# A nanobody against holo-[acyl-carrier-protein] synthase

The binder covers a mostly helical patch, with adjoining loops, on holo-[acyl-carrier-protein] synthase from unclassified Enterobacteriaceae. This surface mixes basic side chains and asparagines with exposed isoleucines and aromatic rings.

Target sequence: MKIIGIGIDIVEIKRIKKIFYKFKNRFAHKILSINEWNYYIKNNNKHNIYYLAKRFAIKESAVKALHTGFTNGIFFNQFELYSNKNGKPKLKFFNQALNIVNKMQYKNIHISLSDEKKYVCAIVIIEG

Starting nanobody: EVQLVESGGGLVQAGGSLRLSCVASGIIIKNYQLAWYRQPPGNERDWVATIRGGKTVYADSVKGRFTVSRDNAKNTLYLQMNSLEPEDTATYYCWDNQYDIWGQGTLVTVSS

Computed backbone of the complex, before any changes:
Amino acid sequence: MKIIGIGIDIVEIKRIKKIFYKFKNRFAHKILSINEWNYYIKNNNKHNIYYLAKRFAIKESAVKALHTGFTNGIFFNQFELYSNKNGKPKLKFFNQALNIVNKMQYKNIHISLSDEKKYVCAIVIIEG
Amino acid sequence: EVQLVESGGGLVQAGGSLRLSCVASGIIIKNYQLAWYRQPPGNERDWVATIRGGKTVYADSVKGRFTVSRDNAKNTLYLQMNSLEPEDTATYYCWDNQYDIWGQGTLVTVSS
Repeated sequence: MKIIGIGIDIVEIKRIKKIFYKFKNRFAHKILSINEWNYYIKNNNKHNIYYLAKRFAIKESAVKALHTGFTNGIFFNQFELYSNKNGKPKLKFFNQALNIVNKMQYKNIHISLSDEKKYVCAIVIIEG
Repeated sequence: EVQLVESGGGLVQAGGSLRLSCVASGIIIKNYQLAWYRQPPGNERDWVATIRGGKTVYADSVKGRFTVSRDNAKNTLYLQMNSLEPEDTATYYCWDNQYDIWGQGTLVTVSS
């Protein structure tokens, strides 16, 4: 067992608020997968900024763990944060992001998030 | 260069149907998250529907009446609109999520 990728990101909630106020739901639509978008647009609630900040942070962490950034056809909506039956957070990949992660021949991907009033912190660890 | 061109708009009576087309160039739509939006006169753009792969999602106001489909051979996205209501009157746009490209729009007018 070895760690073949690690990424961490800290996102200021205020930054996400600024982007959201400028671009509104178009920002959300751009960074969310189709399943995340469906949940977001149908639950139009007070936690929209935190929902977006968490997804922004984990997807930034993911591309750091992949050693790619959002380059070469890798976009935010190619990653999806979801919870399994037990509420455990998991990360799913699509399209070019999926191709890249499969080339790493990983055994497991571990993620964790934490948020406070001002910040969201996210980590992605890829085990090979 | 990525381009999206909508067509199929027009005047239709309430209860009628129209099919809109969005022909894409510069991308292969099979691999992309694409959406339909509409802008009613004097209002902001509203989301209508999104498609990626075999999954489609719809705004509540059009669910059951509108269907998004794709013809990969023609690189064309479709919006089938049934049971049209005057409230559906708008300019309809297709949108490429990844490159943030809009078409020019096609006007749909639903008369009572």

Numbering runs sequentially along each chain, without an antibody scheme. The nanobody's first two binding loops, CDR1 and CDR2, gather around target Ile34, its framework meets target His29, Trp37, Ile41 and Lys42, and its third loop, CDR3, reaches target Arg26, Lys30, Phe75 and Asn77.

Every structure here, and every gain, loss or neutral effect, is computed rather than measured. Each mutant is built on and compared with the incumbent, the best design so far.

## CDR2 and CDR3 on the helical patch

Problem: Binder Val57 rests against target Ile34 and Asn38, while the backbone of binder Tyr58 hydrogen-bonds to target Lys42. What does V57T+Y58K do?

Solution: The pair is predicted to impair binding severely, and no reliable pose emerges. Threonine may be too polar beside target Ile34, or the new lysine may repel target Lys42.

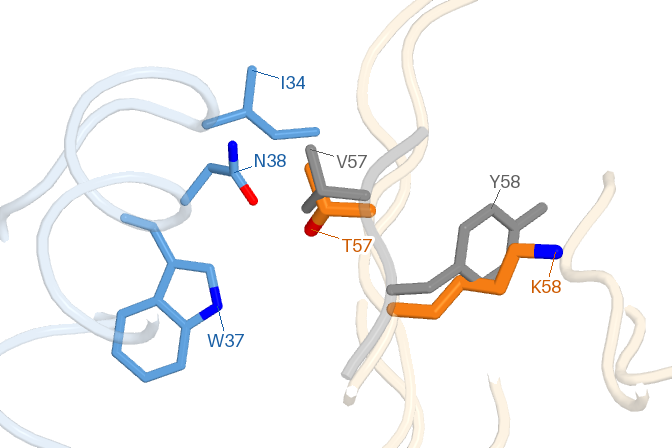
V57T+Y58K beside target Ile34, Trp37 and Asn38, with old side chains gray, new ones orange and target residues blue. Throughout, dashed lines are the polar contacts of just the one model drawn; some don't hold up in repeat predictions, and the text doesn't count them.

Problem: Binder Asn97 hydrogen-bonds to target Asn77 and the backbone of target His29, and binder Asp100 forms a salt bridge with target Arg26. How does N97Y+D100L fare?

Solution: The calculation strongly disfavors this mutant and cannot place it with confidence. Larger, more hydrophobic side chains probably suit these polar partners poorly, though neither change can be blamed alone.

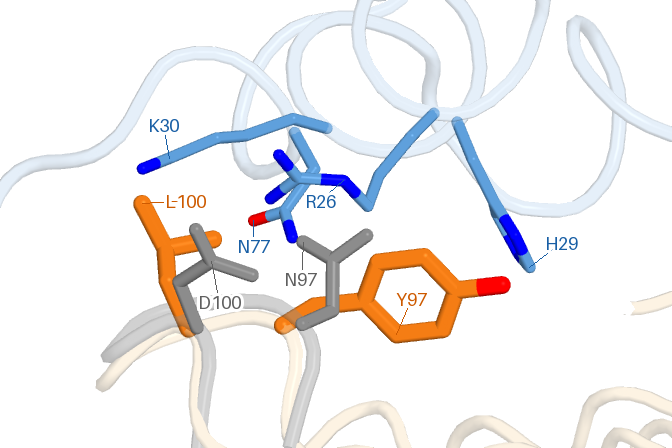
N97Y+D100L laid onto the incumbent's pose, with target Arg26, His29, Lys30 and Asn77.

Problem: In CDR3, Trp95 lies against target His29 and Lys30. What follows from W95S?

Solution: By the model, the mutant is far less likely to bind. Its position on the target is uncertain, but a small serine presumably cannot replace the broad surface that tryptophan offers a histidine ring and a lysine's hydrocarbon stem.

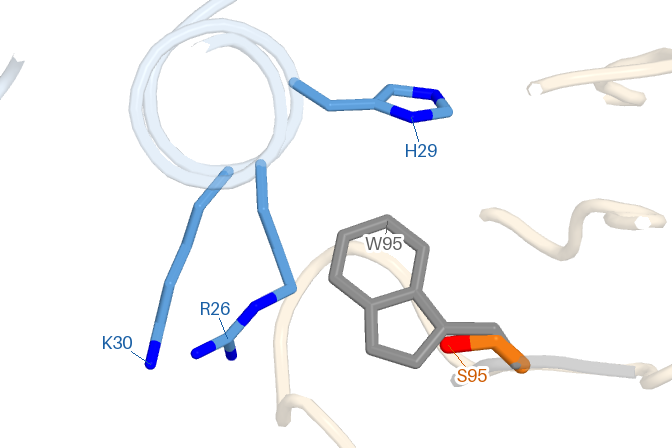
W95S overlaid on the incumbent's pose, near target Arg26, His29 and Lys30.

Problem: Tyr99, also in CDR3, leans on target Phe75. What is the effect of Y99K?

Solution: This change is predicted to improve binding, and the mutant becomes the incumbent. Binder Lys99 has no lasting contact with the target, so the contacts do not explain the gain. The aromatic contact at this position appears dispensable.

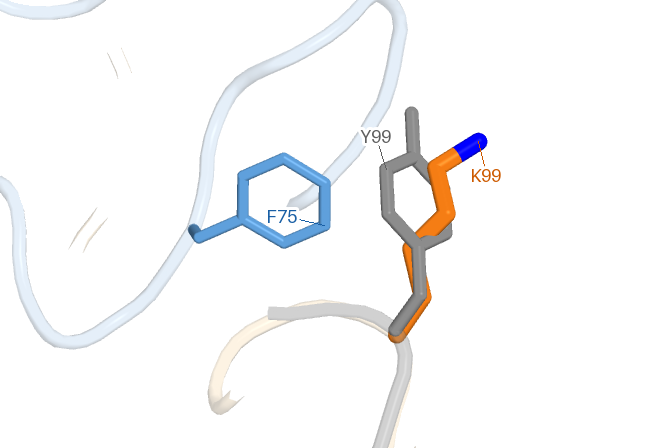
Y99K with target Phe75.

## Around target His29 and Phe75

Problem: Ala35 in CDR1 only grazes target His29. Does A35G matter?

Solution: It is expected to reduce affinity sharply, leaving no dependable pose. Glycine removes a methyl group and frees the backbone, so the cost may lie in the nanobody's own packing and rigidity.

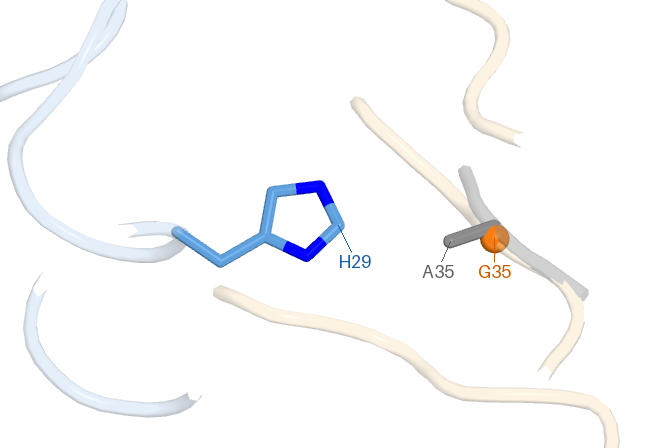
A35G next to target His29.

Problem: Binder Asn31 brushes target Asn95, and binder Trp95 now contacts target Arg26 as well as His29 and Lys30. What happens with N31H+W95H?

Solution: The combination is predicted to be very harmful, and its placement is unresolved. Given the result for W95S, the smaller ring at binder position 95 is a plausible cause, although N31H may contribute.

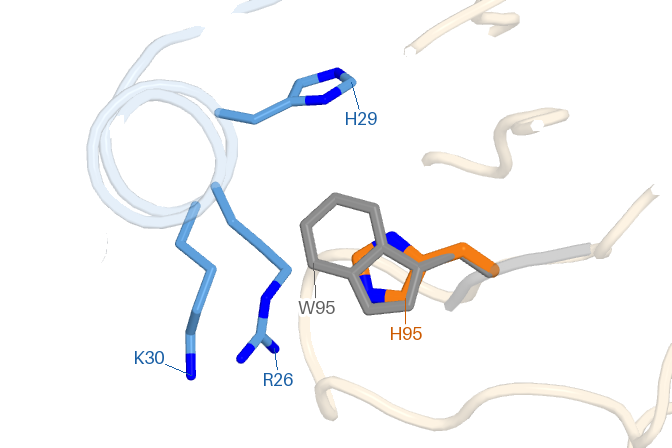
W95H set onto the incumbent's pose, with target Arg26, His29 and Lys30.

Problem: Ile28 in CDR1 has no consistent target partner, whereas Gln98 in CDR3 touches target Phe75 and Asn77. What comes of I28T+Q98R?

Solution: The pair is predicted to be harmless but of no clear benefit, so the incumbent stays. Binder Thr28 remains unengaged, and Arg98 keeps only target Phe75. Elsewhere, binder Tyr32 meets target Asn95 and binder Asn97 gains hydrogen bonding to target Lys30, perhaps offsetting the lost contact.

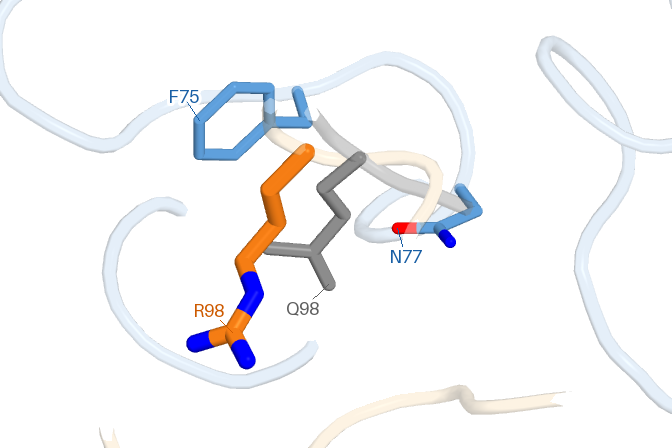
Q98R beside target Phe75 and Asn77.

Problem: Thr50 in CDR2 hydrogen-bonds to target His29 and nestles against it and Ile34, while binder Gln98 meets target Phe75 and Asn77. How does T50Q+Q98Y compare?

Solution: This mutant is heavily disfavored by the calculation, with no trustworthy pose. Glutamine may be too long for the space threonine fills, but the tyrosine's effect cannot be separated out.

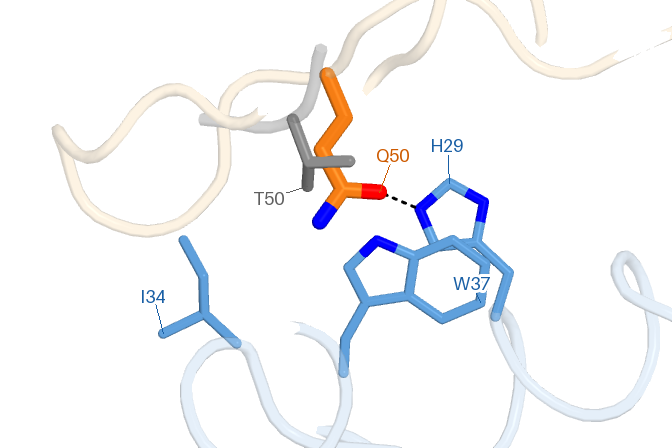
T50Q among target His29, Ile34 and Trp37.

Problem: Binder Asp100 pairs its negative charge with target Arg26. What does D100N do?

Solution: A large loss of affinity is expected, and the binding geometry becomes uncertain. Asparagine keeps nearly the same shape without the charge, which suggests that this incumbent depends on an acid near the target's basic Arg26 and Lys30.

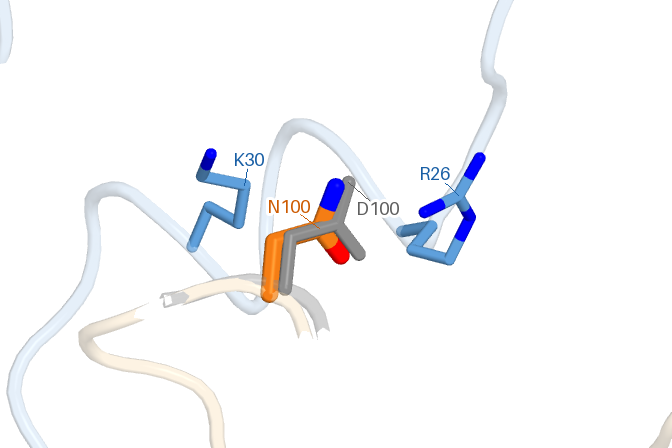
D100N superimposed on the incumbent's pose, with target Arg26 and Lys30.

Problem: Binder Ala35 and Ile51 make only glancing contact with target His29 and Ile34, respectively. What results from A35V+I51L?

Solution: Binding is predicted to be greatly impaired, and no convincing complex forms in the model. Such faint contacts explain little, but altered branching at either position might disturb packing within the nanobody.

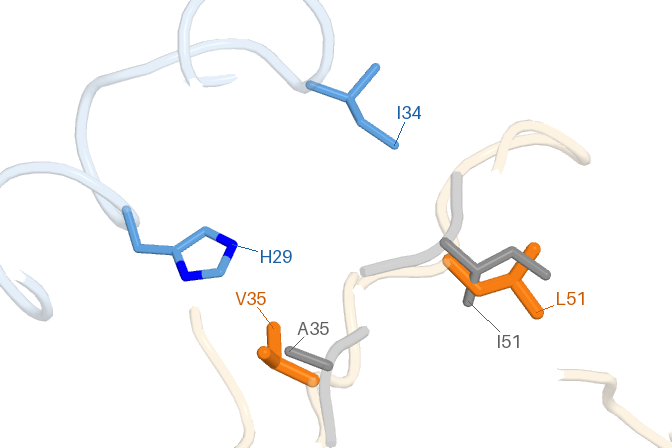
A35V+I51L near target His29 and Ile34.

Problem: Binder Thr50 sits against target His29 and Ile34, hydrogen-bonding to the histidine, and binder Gln98 against target Phe75 and Asn77. What about T50Q+Q98E?

Solution: The model finds this mutant much less likely to bind and leaves its pose in doubt. T50Q has now fared badly with different companions, which casts suspicion on the longer side chain without isolating it.

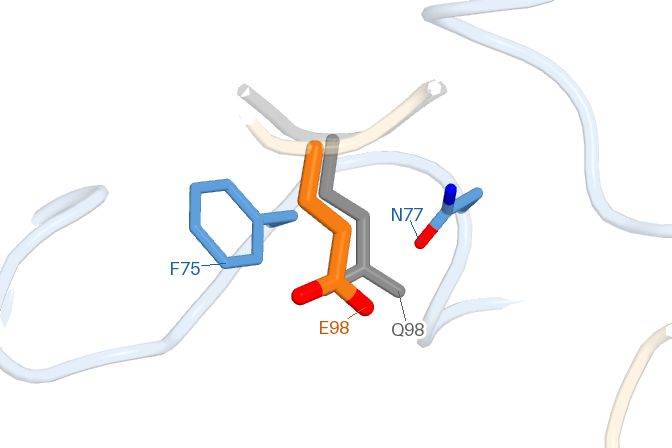
Q98E with target Phe75 and Asn77.

## CDR1 and CDR2 around target Ile34

Problem: Binder Thr50 and Val57 both touch target Ile34, the former also bonding to target His29 and the latter meeting target Asn38. How does T50S+V57L turn out?

Solution: It is predicted to be highly harmful, with no well-defined pose. Serine keeps the hydroxyl but drops a methyl, while leucine adds bulk, and either could spoil a close fit around target Ile34.

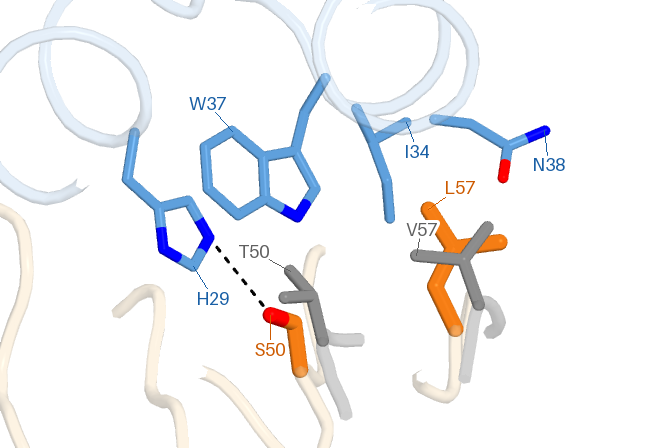
T50S+V57L with target His29, Ile34, Trp37 and Asn38.

Problem: Tyr32 in CDR1 has no stable target contact. Arg52 in CDR2 lies against target Ile34 and Asn77 and hydrogen-bonds to target Asn77 and Asn95. What does Y32N+R52N bring?

Solution: The pair is expected to enhance affinity greatly, and it joins Y99K in the new incumbent. Binder Asn32 makes no persistent contact, and Asn52 touches only target Ile34. Binder Tyr58 and Asp60 recover the backbone hydrogen bond and salt bridge to target Lys42 seen in the starting design, and the backbone of binder Asn97 bonds to target Lys30.

Meanwhile, binder Gln33, Trp47 and Gln98 lose packing against target Ile34, His29 and Asn77, respectively. Shorter side chains may let the whole nanobody settle differently, though the credit belongs to the pair.

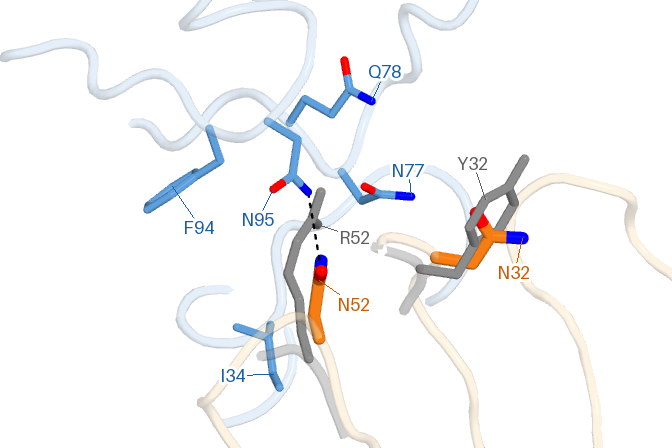
Y32N+R52N beside target Ile34, Asn77, Gln78, Phe94 and Asn95.

Problem: Binder Gln33 hydrogen-bonds to the backbone of target Ile34 and rests on target Asn77, while binder Val57 covers target Ile34 and Asn38. What is the effect of Q33S+V57M?

Solution: The calculation disfavors it by a wide margin. Binder Met57 keeps valine's partners, but Ser33 loses the hydrogen bond and only skims target Asn77. Binder Asn52 also leaves target Ile34, and binder Asn97 loses its bond to target Asn77. Serine is probably too short, though methionine could also displace its neighbors.

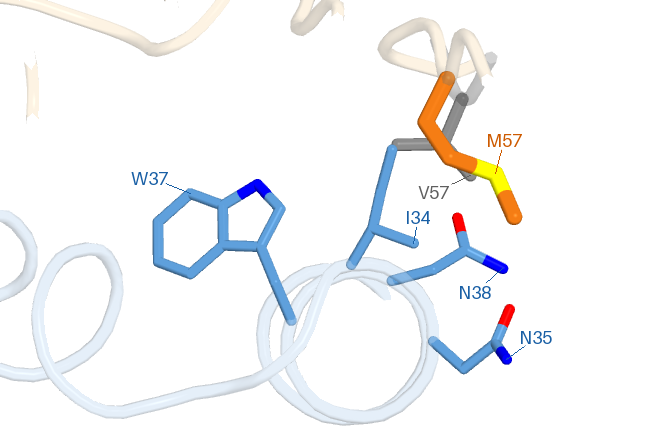
V57M among target Ile34, Asn35, Trp37 and Asn38.

Problem: Binder Ala35 still scarcely reaches target His29, and binder Ile51 just brushes target Ile34. How does A35V+I51R fare?

Solution: It is predicted to impair binding markedly. Binder Val35 now presses on target His29 and binder Arg51 stays marginal, while the hydrogen bonds from binder Gln33 to target Ile34 and from binder Asn97 to target Lys30 disappear. Valine, common to both mutants at this pair of positions, may crowd the interface, but it is never tried alone.

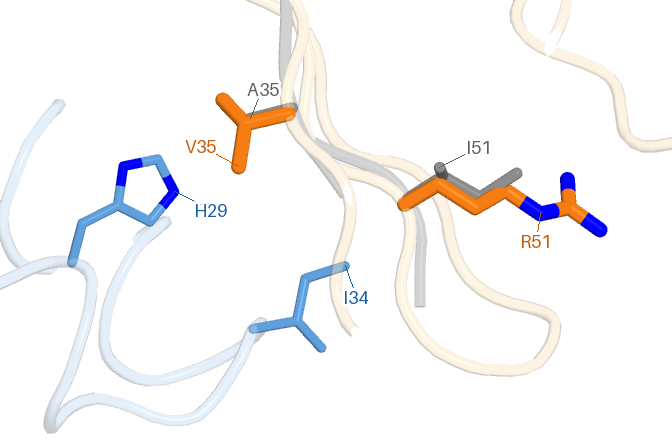
A35V+I51R next to target His29 and Ile34.

Problem: Binder Asn52 contacts target Ile34, and binder Val57 contacts target Ile34 and Asn38. What follows from N52R+V57A?

Solution: Affinity is expected to fall steeply. Binder Arg52 again hydrogen-bonds to target Asn77 and Asn95, and lies against target Asn77 and Gln78. Binder Ala57 keeps valine's partners, but the backbone of binder Tyr58 loses target Lys42. That bond is also absent just before Y32N+R52N, so arginine may shift the loop, although the starting design accommodates both and the smaller alanine may share the blame.

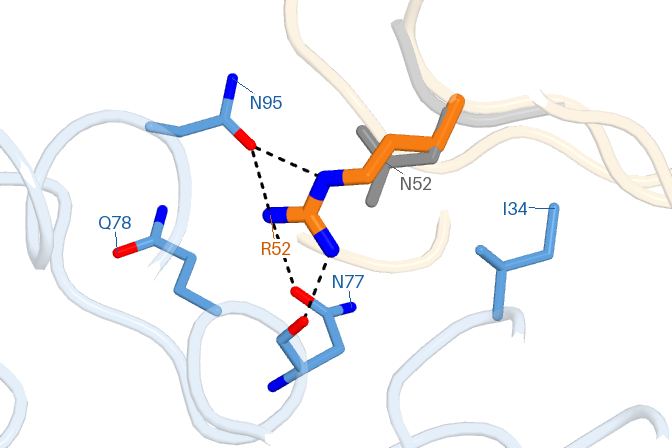
N52R with target Ile34, Asn77, Gln78 and Asn95.

## The whole interface

The best design carries Y32N+R52N+Y99K. It has a confidently modelled interface and is predicted to bind far better than the starting nanobody.

Final sequence: EVQLVESGGGLVQAGGSLRLSCVASGIIIKNNQLAWYRQPPGNERDWVATINGGKTVYADSVKGRFTVSRDNAKNTLYLQMNSLEPEDTATYYCWDNQKDIWGQGTLVTVSS

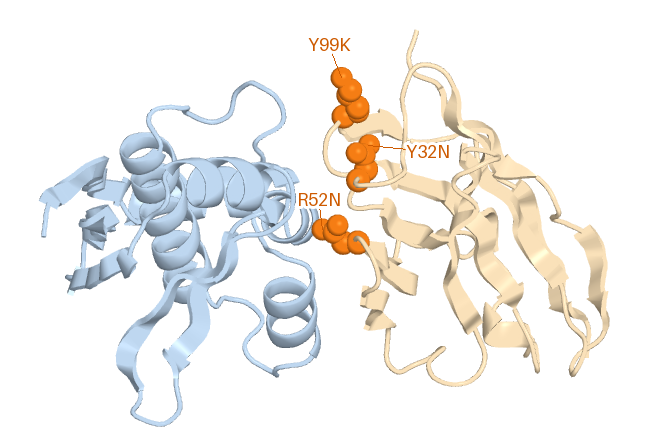
The final complex, with the target pale blue, the binder pale orange and the side chains of Y32N+R52N+Y99K as orange spheres.

The predictions favor a close fit around target His29 and Ile34. On the binder, that means a large aromatic Trp95, a small Ala35 rather than glycine and, judging from paired changes, compact Thr50 and Val57 and the hydrogen-bonding amides of Gln33 and Asn97. Framework Tyr37, Trp47 and Asp60 also contribute contacts but are never varied. An acid is favored at binder position 100, although in the final model it lies against target Lys30 without the salt bridge to Arg26.

The calculation also prefers asparagines together at binder positions 32 and 52, and lysine over tyrosine at 99. It disfavors shrinking binder Trp95, neutralizing Asp100 and every tested pair that alters position 50, 51 or 57. Extra hydrogen bonds from one long side chain do not ensure better predicted binding, so each change is best judged across the whole interface.